# Reshaping a minibinder against ferredoxin:thioredoxin reductase

The starting design was a helical minibinder of 76 residues, with its second and third helices lying against ferredoxin:thioredoxin reductase from Spirochaetota.

Target sequence: MTDRTEEQTNQFIRKVAEKRGWVPNPDAAFVESLAEGLTVNVNRYGYYLCPCRDGEGNRSDDTDIVCPCAYAAQDIREYGQCFCGLFLSPEKGRDNPEVAQIPERRYRQS

Starting binder: QYEEVLDLAVQTISMLHPKYGKALKQHGKQIKTKKAGIRFLRNQKYFLESKESSMSKEAKELFQEFKKKFEELKKQ

Predicted starting complex, target first:
Amino acid sequence: MTDRTEEQTNQFIRKVAEKRGWVPNPDAAFVESLAEGLTVNVNRYGYYLCPCRDGEGNRSDDTDIVCPCAYAAQDIREYGQCFCGLFLSPEKGRDNPEVAQIPERRYRQS
Amino acid sequence: QYEEVLDLAVQTISMLHPKYGKALKQHGKQIKTKKAGIRFLRNQKYFLESKESSMSKEAKELFQEFKKKFEELKKQ
């Protein structure tokens, strides 16, 4: 078994942000805590399960909450941040990076 | 009782990562079913197990209480 390191997770975070046009949260300690959670999850489940959600622990049930989750783009557009606050819009990252509680989009019926 | 167990998990995590603990508290309060709450708390237990060797004595005591209450919650 080859465990993923936190540095590999940090690289993943940077690559996602770059590809999607987002910025990682500028609070390094907060990003470190989320990266630790992602690393535990990838090593336990085989994928970067969102550390802030109630995933089942199998890929078929968790597909929508594998980081970056299916809801991140709309949450960032609407609130400036994804659910966990790991990724921000460039504007929020620059102007007001404070992570807020945003509604869980996963269970909305629309 | 879910909220009691959530509070124990959040207290323990917050000793390691205060902002992460805050985020988990906020998200954990949005969970509406016992089944989803148990999944959420199980994932926090796994995270804390991975950090147990680095915990202070106080954090380890909270973690043991969290694990005890979590097992009780699962049996209801």

Binder helix 2 ran from the target's Asp27 and Phe30 to its Cys52, Phe83 and Gln101. Binder helix 3 reached from the target loop bearing Asp54 and Glu56, past target Tyr45 and Arg44, to target Glu36.

All structures and binding outcomes here are computed predictions, with no experimental measurements behind them. Each design was made from, and compared with, the best so far, called the incumbent. Mutations always refer to the binder, and target residues are labelled as such.

## The acidic patches

With Lys19Gln and Lys22Gln, predicted binding suffered. In helix 2, Lys19 had formed a salt bridge with target Asp27 and rested against target Phe30. Glutamine kept only the Phe30 contact, while position 22 lost a faint touch on target Glu98. The missing salt bridge was the likelier cause, although the mutations were not separated.

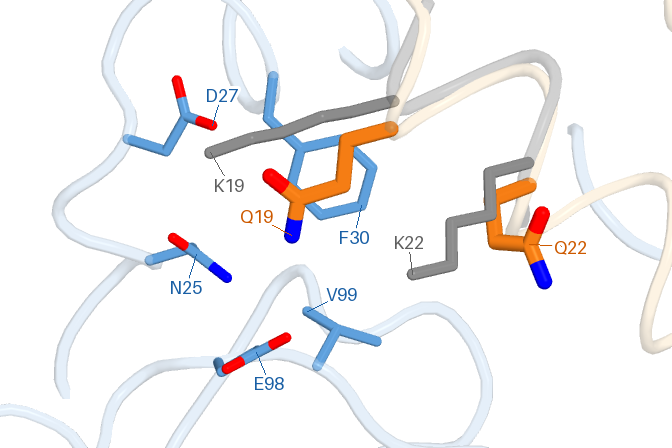
Lys19Gln and Lys22Gln near target Asp27, Phe30 and Glu98, with old side chains in gray, new ones in orange and target residues in blue. Only one of the repeated predictions is pictured each time, with dashes for its possible hydrogen bonds; some don't hold up in repeat predictions, and the text doesn't count them.

After Lys19Glu, Arg42His, Tyr46Glu and Ser50Ala, predicted binding was greatly reduced. No reliable complex emerged, so only the old contacts offered clues. Glu19 would have faced the like charge of target Asp27. In helix 3, Arg42 had hydrogen-bonded to the backbone of target Gly55 and Glu56, which histidine might not reach, and Tyr46 had lain against target Arg44 and Tyr45. Ser50 had only grazed target Val40.

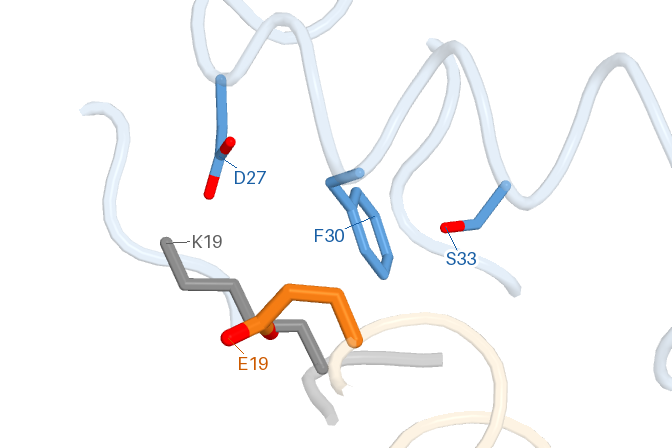
Lys19Glu beside target Asp27, Phe30 and Ser33.

Ala36Tyr with Arg39Lys likely made a far looser binder than the incumbent, and its placement was uncertain. Both sites lay in helix 3, against target Asp54. Arg39 had bonded to that residue's backbone and formed salt bridges with both it and target Glu56. Lysine keeps the charge but offers fewer hydrogen bonds, and tyrosine may have been too bulky for the alanine's place.

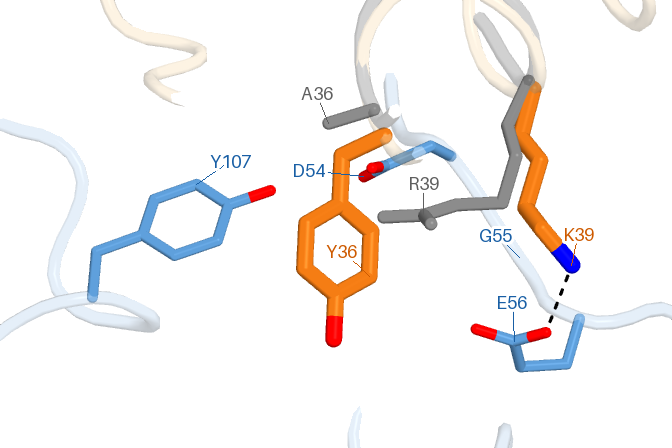
Arg39Lys and Ala36Tyr by target Asp54, Gly55 and Glu56.

## The target helix around Ser33 and Glu36

Against the incumbent, Tyr20Leu with Lys51Gln was predicted to bind more strongly. Tyr20 in helix 2 had touched target Ser33 and Leu34, whereas leucine touched only Ser33. In helix 3, position 51 traded salt bridges with target Glu6 and Glu36 for a hydrogen bond to Glu36. These sparser contacts did not explain the gain. The design became the incumbent.

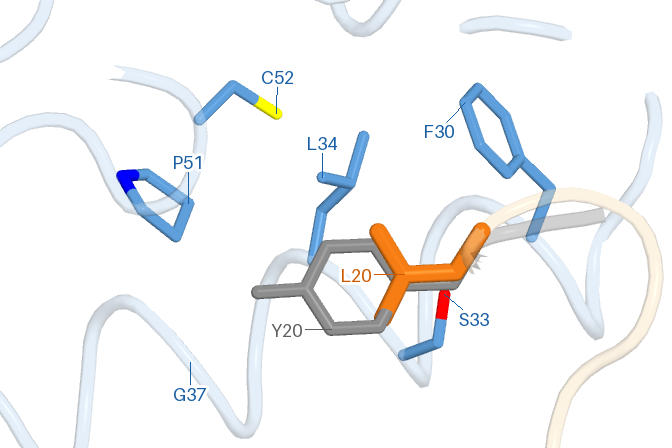
Tyr20Leu near target Phe30, Ser33 and Leu34.

For predicted binding, Lys19Arg with Phe47Tyr was highly detrimental, and the complex could not be modelled with confidence. Arginine preserved the charge facing target Asp27 but changed its shape. Phe47 in helix 3 had sat against target Glu36 and Gly37, where a ring can approach the backbone closely and an added hydroxyl may not fit. Even conservative mutations can be costly, although the cost could not be assigned to either one.

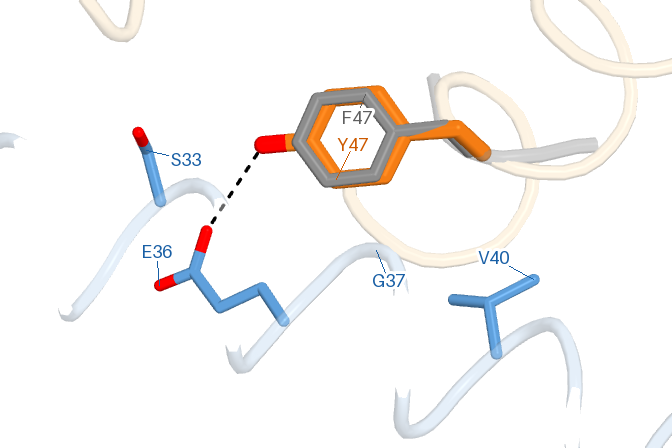
Phe47Tyr beside target Ser33, Glu36, Gly37 and Val40.

## Around target Tyr45 and Cys52

With Gln30Asn and Asn43Trp, the binder was expected to hold the target far more loosely, and it found no dependable position. Gln30 in helix 2 had merely brushed target Gln101, Ile102 and Glu104. Asn43 in helix 3 had hydrogen-bonded to target Tyr45, so placing a large indole in that polar site seemed the greater disturbance.

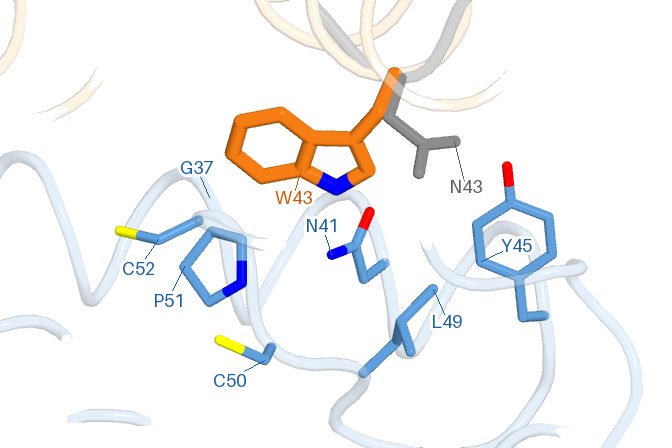
Asn43Trp, laid onto the earlier design's pose, near target Tyr45, Leu49 and Pro51.

On Leu24Lys with Tyr46Val, the prediction was that binding suffered badly. The arrangement of the chains was left unresolved. Leu24 in helix 2 had given target Cys52 a nonpolar neighbour, and lysine may have buried a charge there. Valine, short and less suited to helices, could hardly have covered target Arg44 and Tyr45 as the tyrosine ring had.

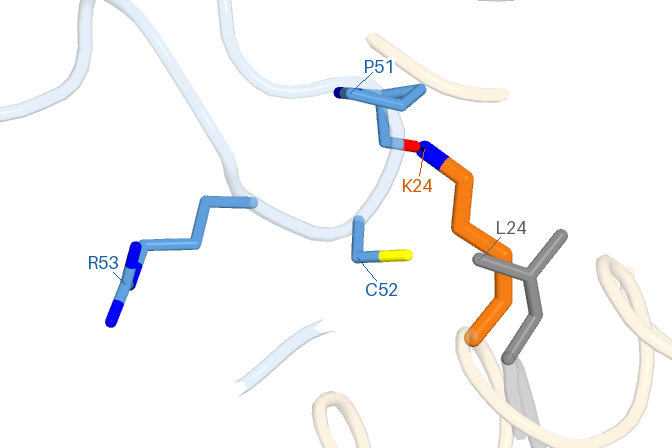
Leu24Lys next to target Pro51, Cys52 and Arg53.

Computed binding after Lys19Glu, Ala36Pro, Phe40Val and Asn43Tyr was sharply reduced, with no trustworthy structure to inspect. Besides reversing the charge facing target Asp27, the design put proline into helix 3, where it would remove a backbone hydrogen bond. It also shrank Phe40, which had rested on target Arg53 and Asp54, and enlarged the partner of target Tyr45. Any of these could have contributed.

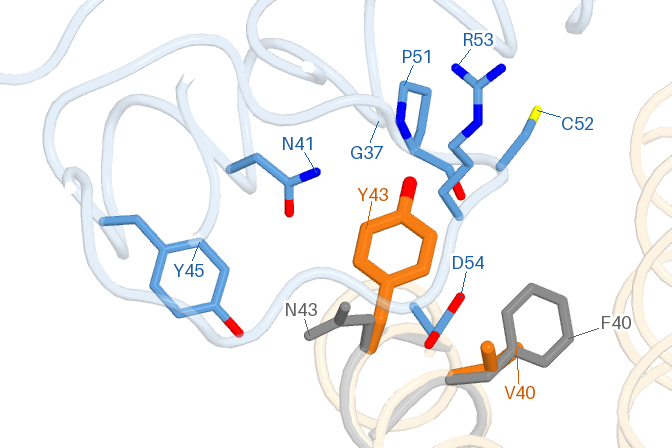
Asn43Tyr and Phe40Val, laid onto the earlier design's pose, near target Tyr45, Cys52, Arg53 and Asp54.

His27Ile, Ile31Tyr, Gln44Phe and Tyr46Ser likely made a much looser binder, whose orientation remained in doubt. His27 in helix 2 had nestled against target Cys52 and Phe83, and isoleucine removed its polar atoms. Ile31 in the following loop and Gln44 in helix 3 had only skimmed target Asp54 and Pro51, respectively, but their aromatic replacements needed more room. Serine gave up the ring lying on target Arg44 and Tyr45.

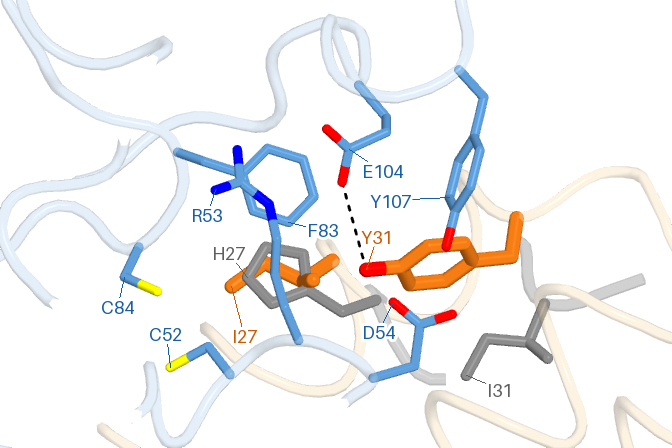
His27Ile and Ile31Tyr near target Cys52, Asp54 and Phe83.

Compared with the incumbent, Gln26Arg with Phe40Ile was predicted to bind far more weakly, and no convincing complex formed. Gln26 in helix 2 had leaned on target Gln101, and arginine added length and charge there. Isoleucine kept position 40 hydrophobic, but its branched shape may have been a poor substitute for a flat ring against target Arg53 and Asp54.

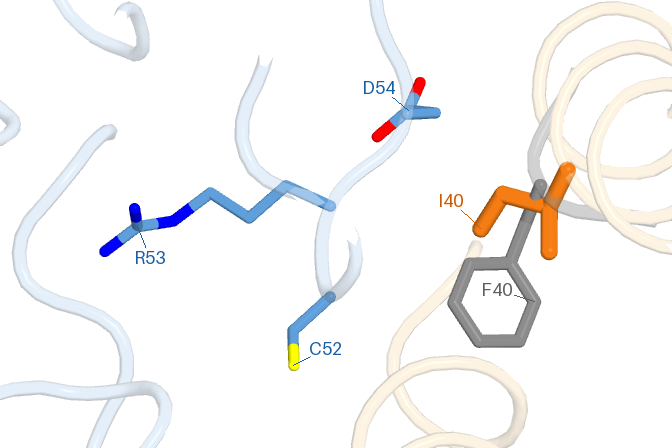
Phe40Ile against target Cys52, Arg53 and Asp54.

## Along binder helix 3 and beside target Pro51

For modelled binding, Ala36Gly with Ser54Lys was beneficial. Glycine, like the incumbent's alanine, made only slight contact with target Asp54. Farther along helix 3, Ser54 had lacked a consistent partner, but lysine reached target Glu36 and formed a salt bridge. That new charge pair was a plausible source of the gain, though it was not tested alone. Both mutations were carried forward.

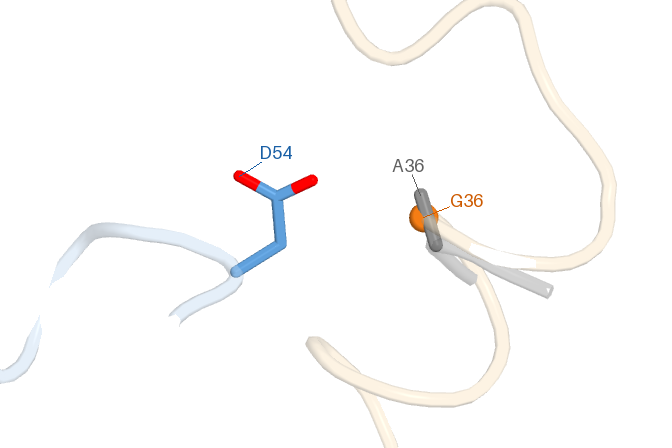
Ala36Gly beside target Asp54.

With Leu24Tyr and Glu49Arg, the binder was predicted to hold the target much more loosely. Tyr24 kept the leucine's contact with target Cys52, and it also touched target Pro51 and hydrogen-bonded to its backbone. Binder Leu20 gained contact with target Leu34. In helix 3, however, Glu49 had formed a salt bridge with target Arg44, and arginine put two positive charges together. That repulsion may have outweighed the added contacts.

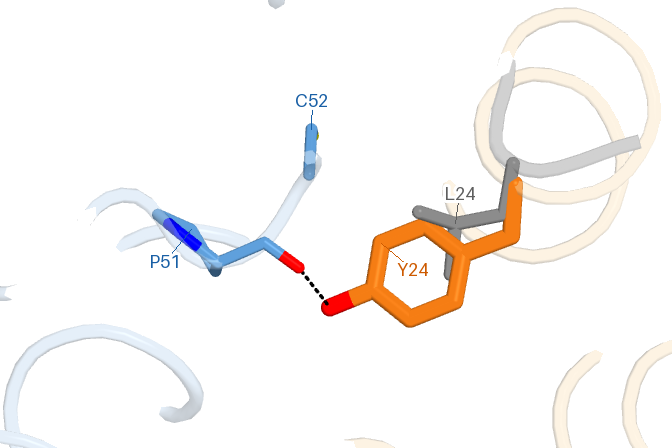
Leu24Tyr next to target Pro51 and Cys52.

## The binder's loop at 17 and the target's Cys52 loop

On Ala9Met, Leu16Ile, His17Phe and His27Asn together, predicted binding improved. Positions 9 and 16, in helix 1, had no lasting target contact before or after. Phe17, in the next loop, stayed against target Ser33 but gave up the histidine's hydrogen bond to target Glu36. Asn27 still touched target Phe83, but hydrogen-bonded to the backbone of target Cys52, where His27 had bonded to that of Phe83.

Elsewhere, binder Asn43 and Gln44 gained hydrogen bonds to the backbone of target Gly55 and Pro51, respectively, suggesting a closer fit along this loop. All four mutations entered the incumbent.

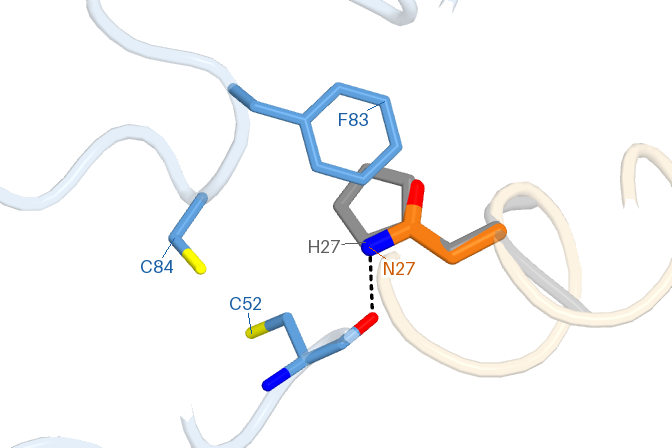
His27Asn near target Cys52, Phe83 and Cys84.

After Arg42Leu and Glu49Asn, predicted binding fell steeply, and the binder had no well-defined placement. Glu49 by then made only marginal contact with target Arg44. Arg42, however, had still been bonding to the backbone of target Gly55 and Glu56. A leucine side chain cannot donate hydrogen bonds, which made that mutation the stronger suspect.

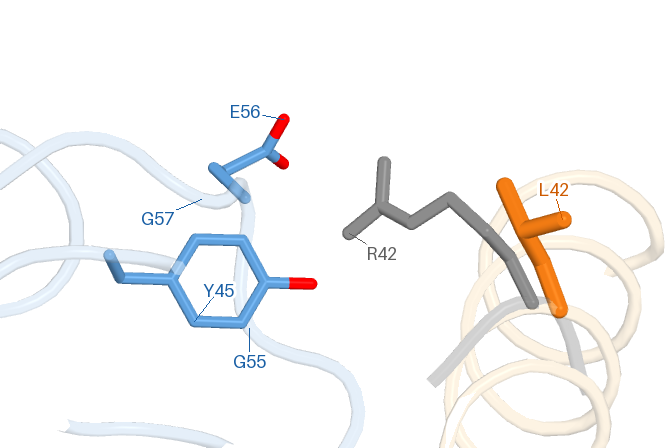
Arg42Leu by target Tyr45, Gly55 and Glu56.

Phe17His with Gln51Met likely made the binder far looser than the incumbent. His17 stayed on target Ser33 and recovered its hydrogen bond to target Glu36, while Met51 replaced the glutamine's bond to Glu36 with simple packing. Binder Leu20 also picked up target Phe30. These modest exchanges did not account for so large a drop, though it was consistent with a preference for phenylalanine at 17, glutamine at 51, or both.

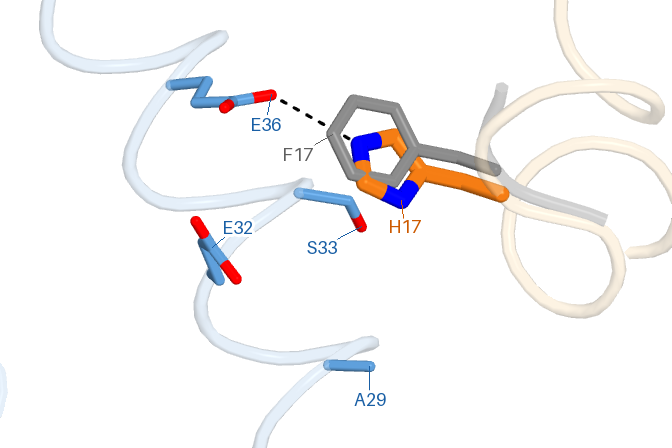
Phe17His beside target Glu32, Ser33 and Glu36.

Relative to the incumbent, Gly36Tyr with Asn43Leu was computed to bind much more weakly, and no credible binding mode appeared. Tyrosine again brought bulk next to target Asp54. Leucine is close to asparagine in size, but could make neither of its hydrogen bonds, to target Tyr45 and the backbone of target Gly55. Polarity may therefore have mattered at 43 as well as size.

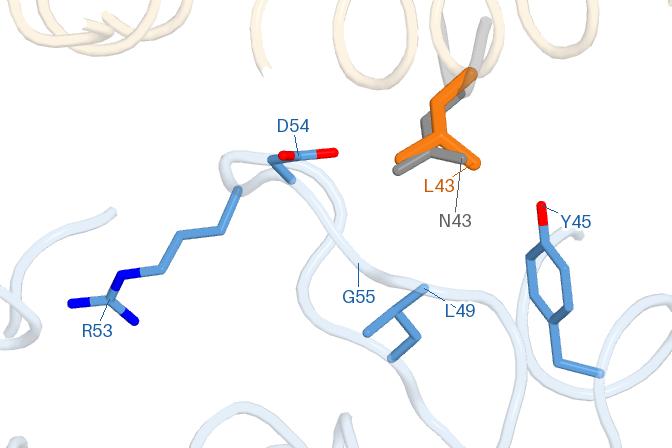
Asn43Leu near target Tyr45, Asp54 and Gly55.

For predicted binding, Asn27Lys with Ser50Ala was favorable. Lys27 gave up the hydrogen bond to the backbone of target Cys52, lay against both Cys52 and target Phe83, and bonded to the Phe83 backbone. Its long chain and polar tip may have served packing and bonding at once. Ala50, a good helix former, grazed target Val40 as serine had. Binder Lys19 lost its packing against target Asp27 but kept the salt bridge. Both mutations were retained.

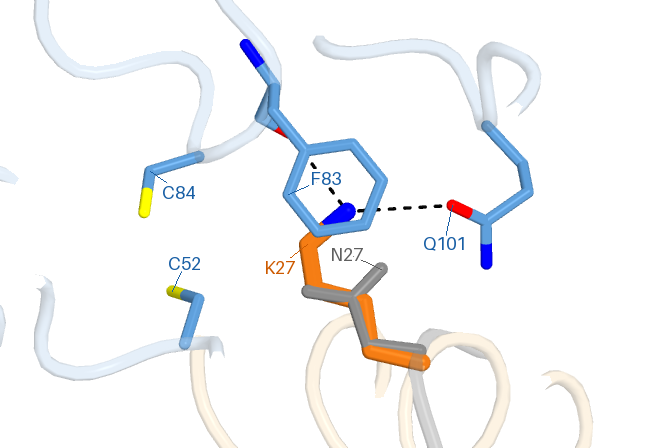
Asn27Lys beside target Cys52, Phe83 and Gln101.

## The complete interface

That design was the best overall, with a confidently modelled interface and far better predicted binding than the start. It carried Ala9Met, Leu16Ile, His17Phe, Tyr20Leu, His27Lys, Ala36Gly, Ser50Ala, Lys51Gln and Ser54Lys.

Final binder: QYEEVLDLMVQTISMIFPKLGKALKQKGKQIKTKKGGIRFLRNQKYFLEAQESKMSKEAKELFQEFKKKFEELKKQ

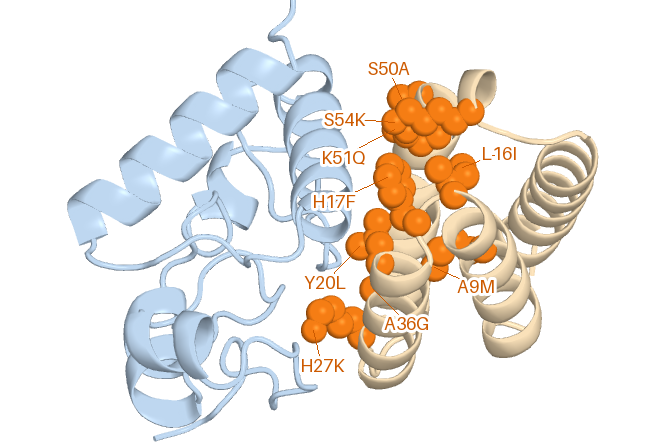
The whole final complex, with the target in pale blue, the binder in pale orange and side chains that differ from the start as orange spheres.

Because mutations always came in groups, the preferences at single positions remained inferences. The predictions favored positive side chains facing the target's acids: Lys19 at target Asp27, Arg39 at target Asp54 and Glu56, and Lys54 at target Glu32 and Glu36. They also favored hydrogen-bond donors along the target's loops, with Lys27 at target Phe83, Arg42 at target Gly55 and Glu56, Asn43 at target Tyr45 and Gly55, and Gln44 at target Pro51.

The favored packing came from Phe17 and Leu20 on target Ser33, Leu24 on target Cys52, and Gln26 on target Gln101. Helix 3 supplied three rings: Phe40 over target Cys52 to Asp54, Tyr46 over target Arg44 and Tyr45, and Phe47 over target Glu36 and Gly37.

The predictions argued against like charges facing target Asp27 or Arg44, bulk or proline at binder position 36, and aromatic or nonpolar replacements for binder Asn43. They likewise disfavored stripping the rings from binder positions 40 and 46, or taking away the arginines that held the target's acidic loop.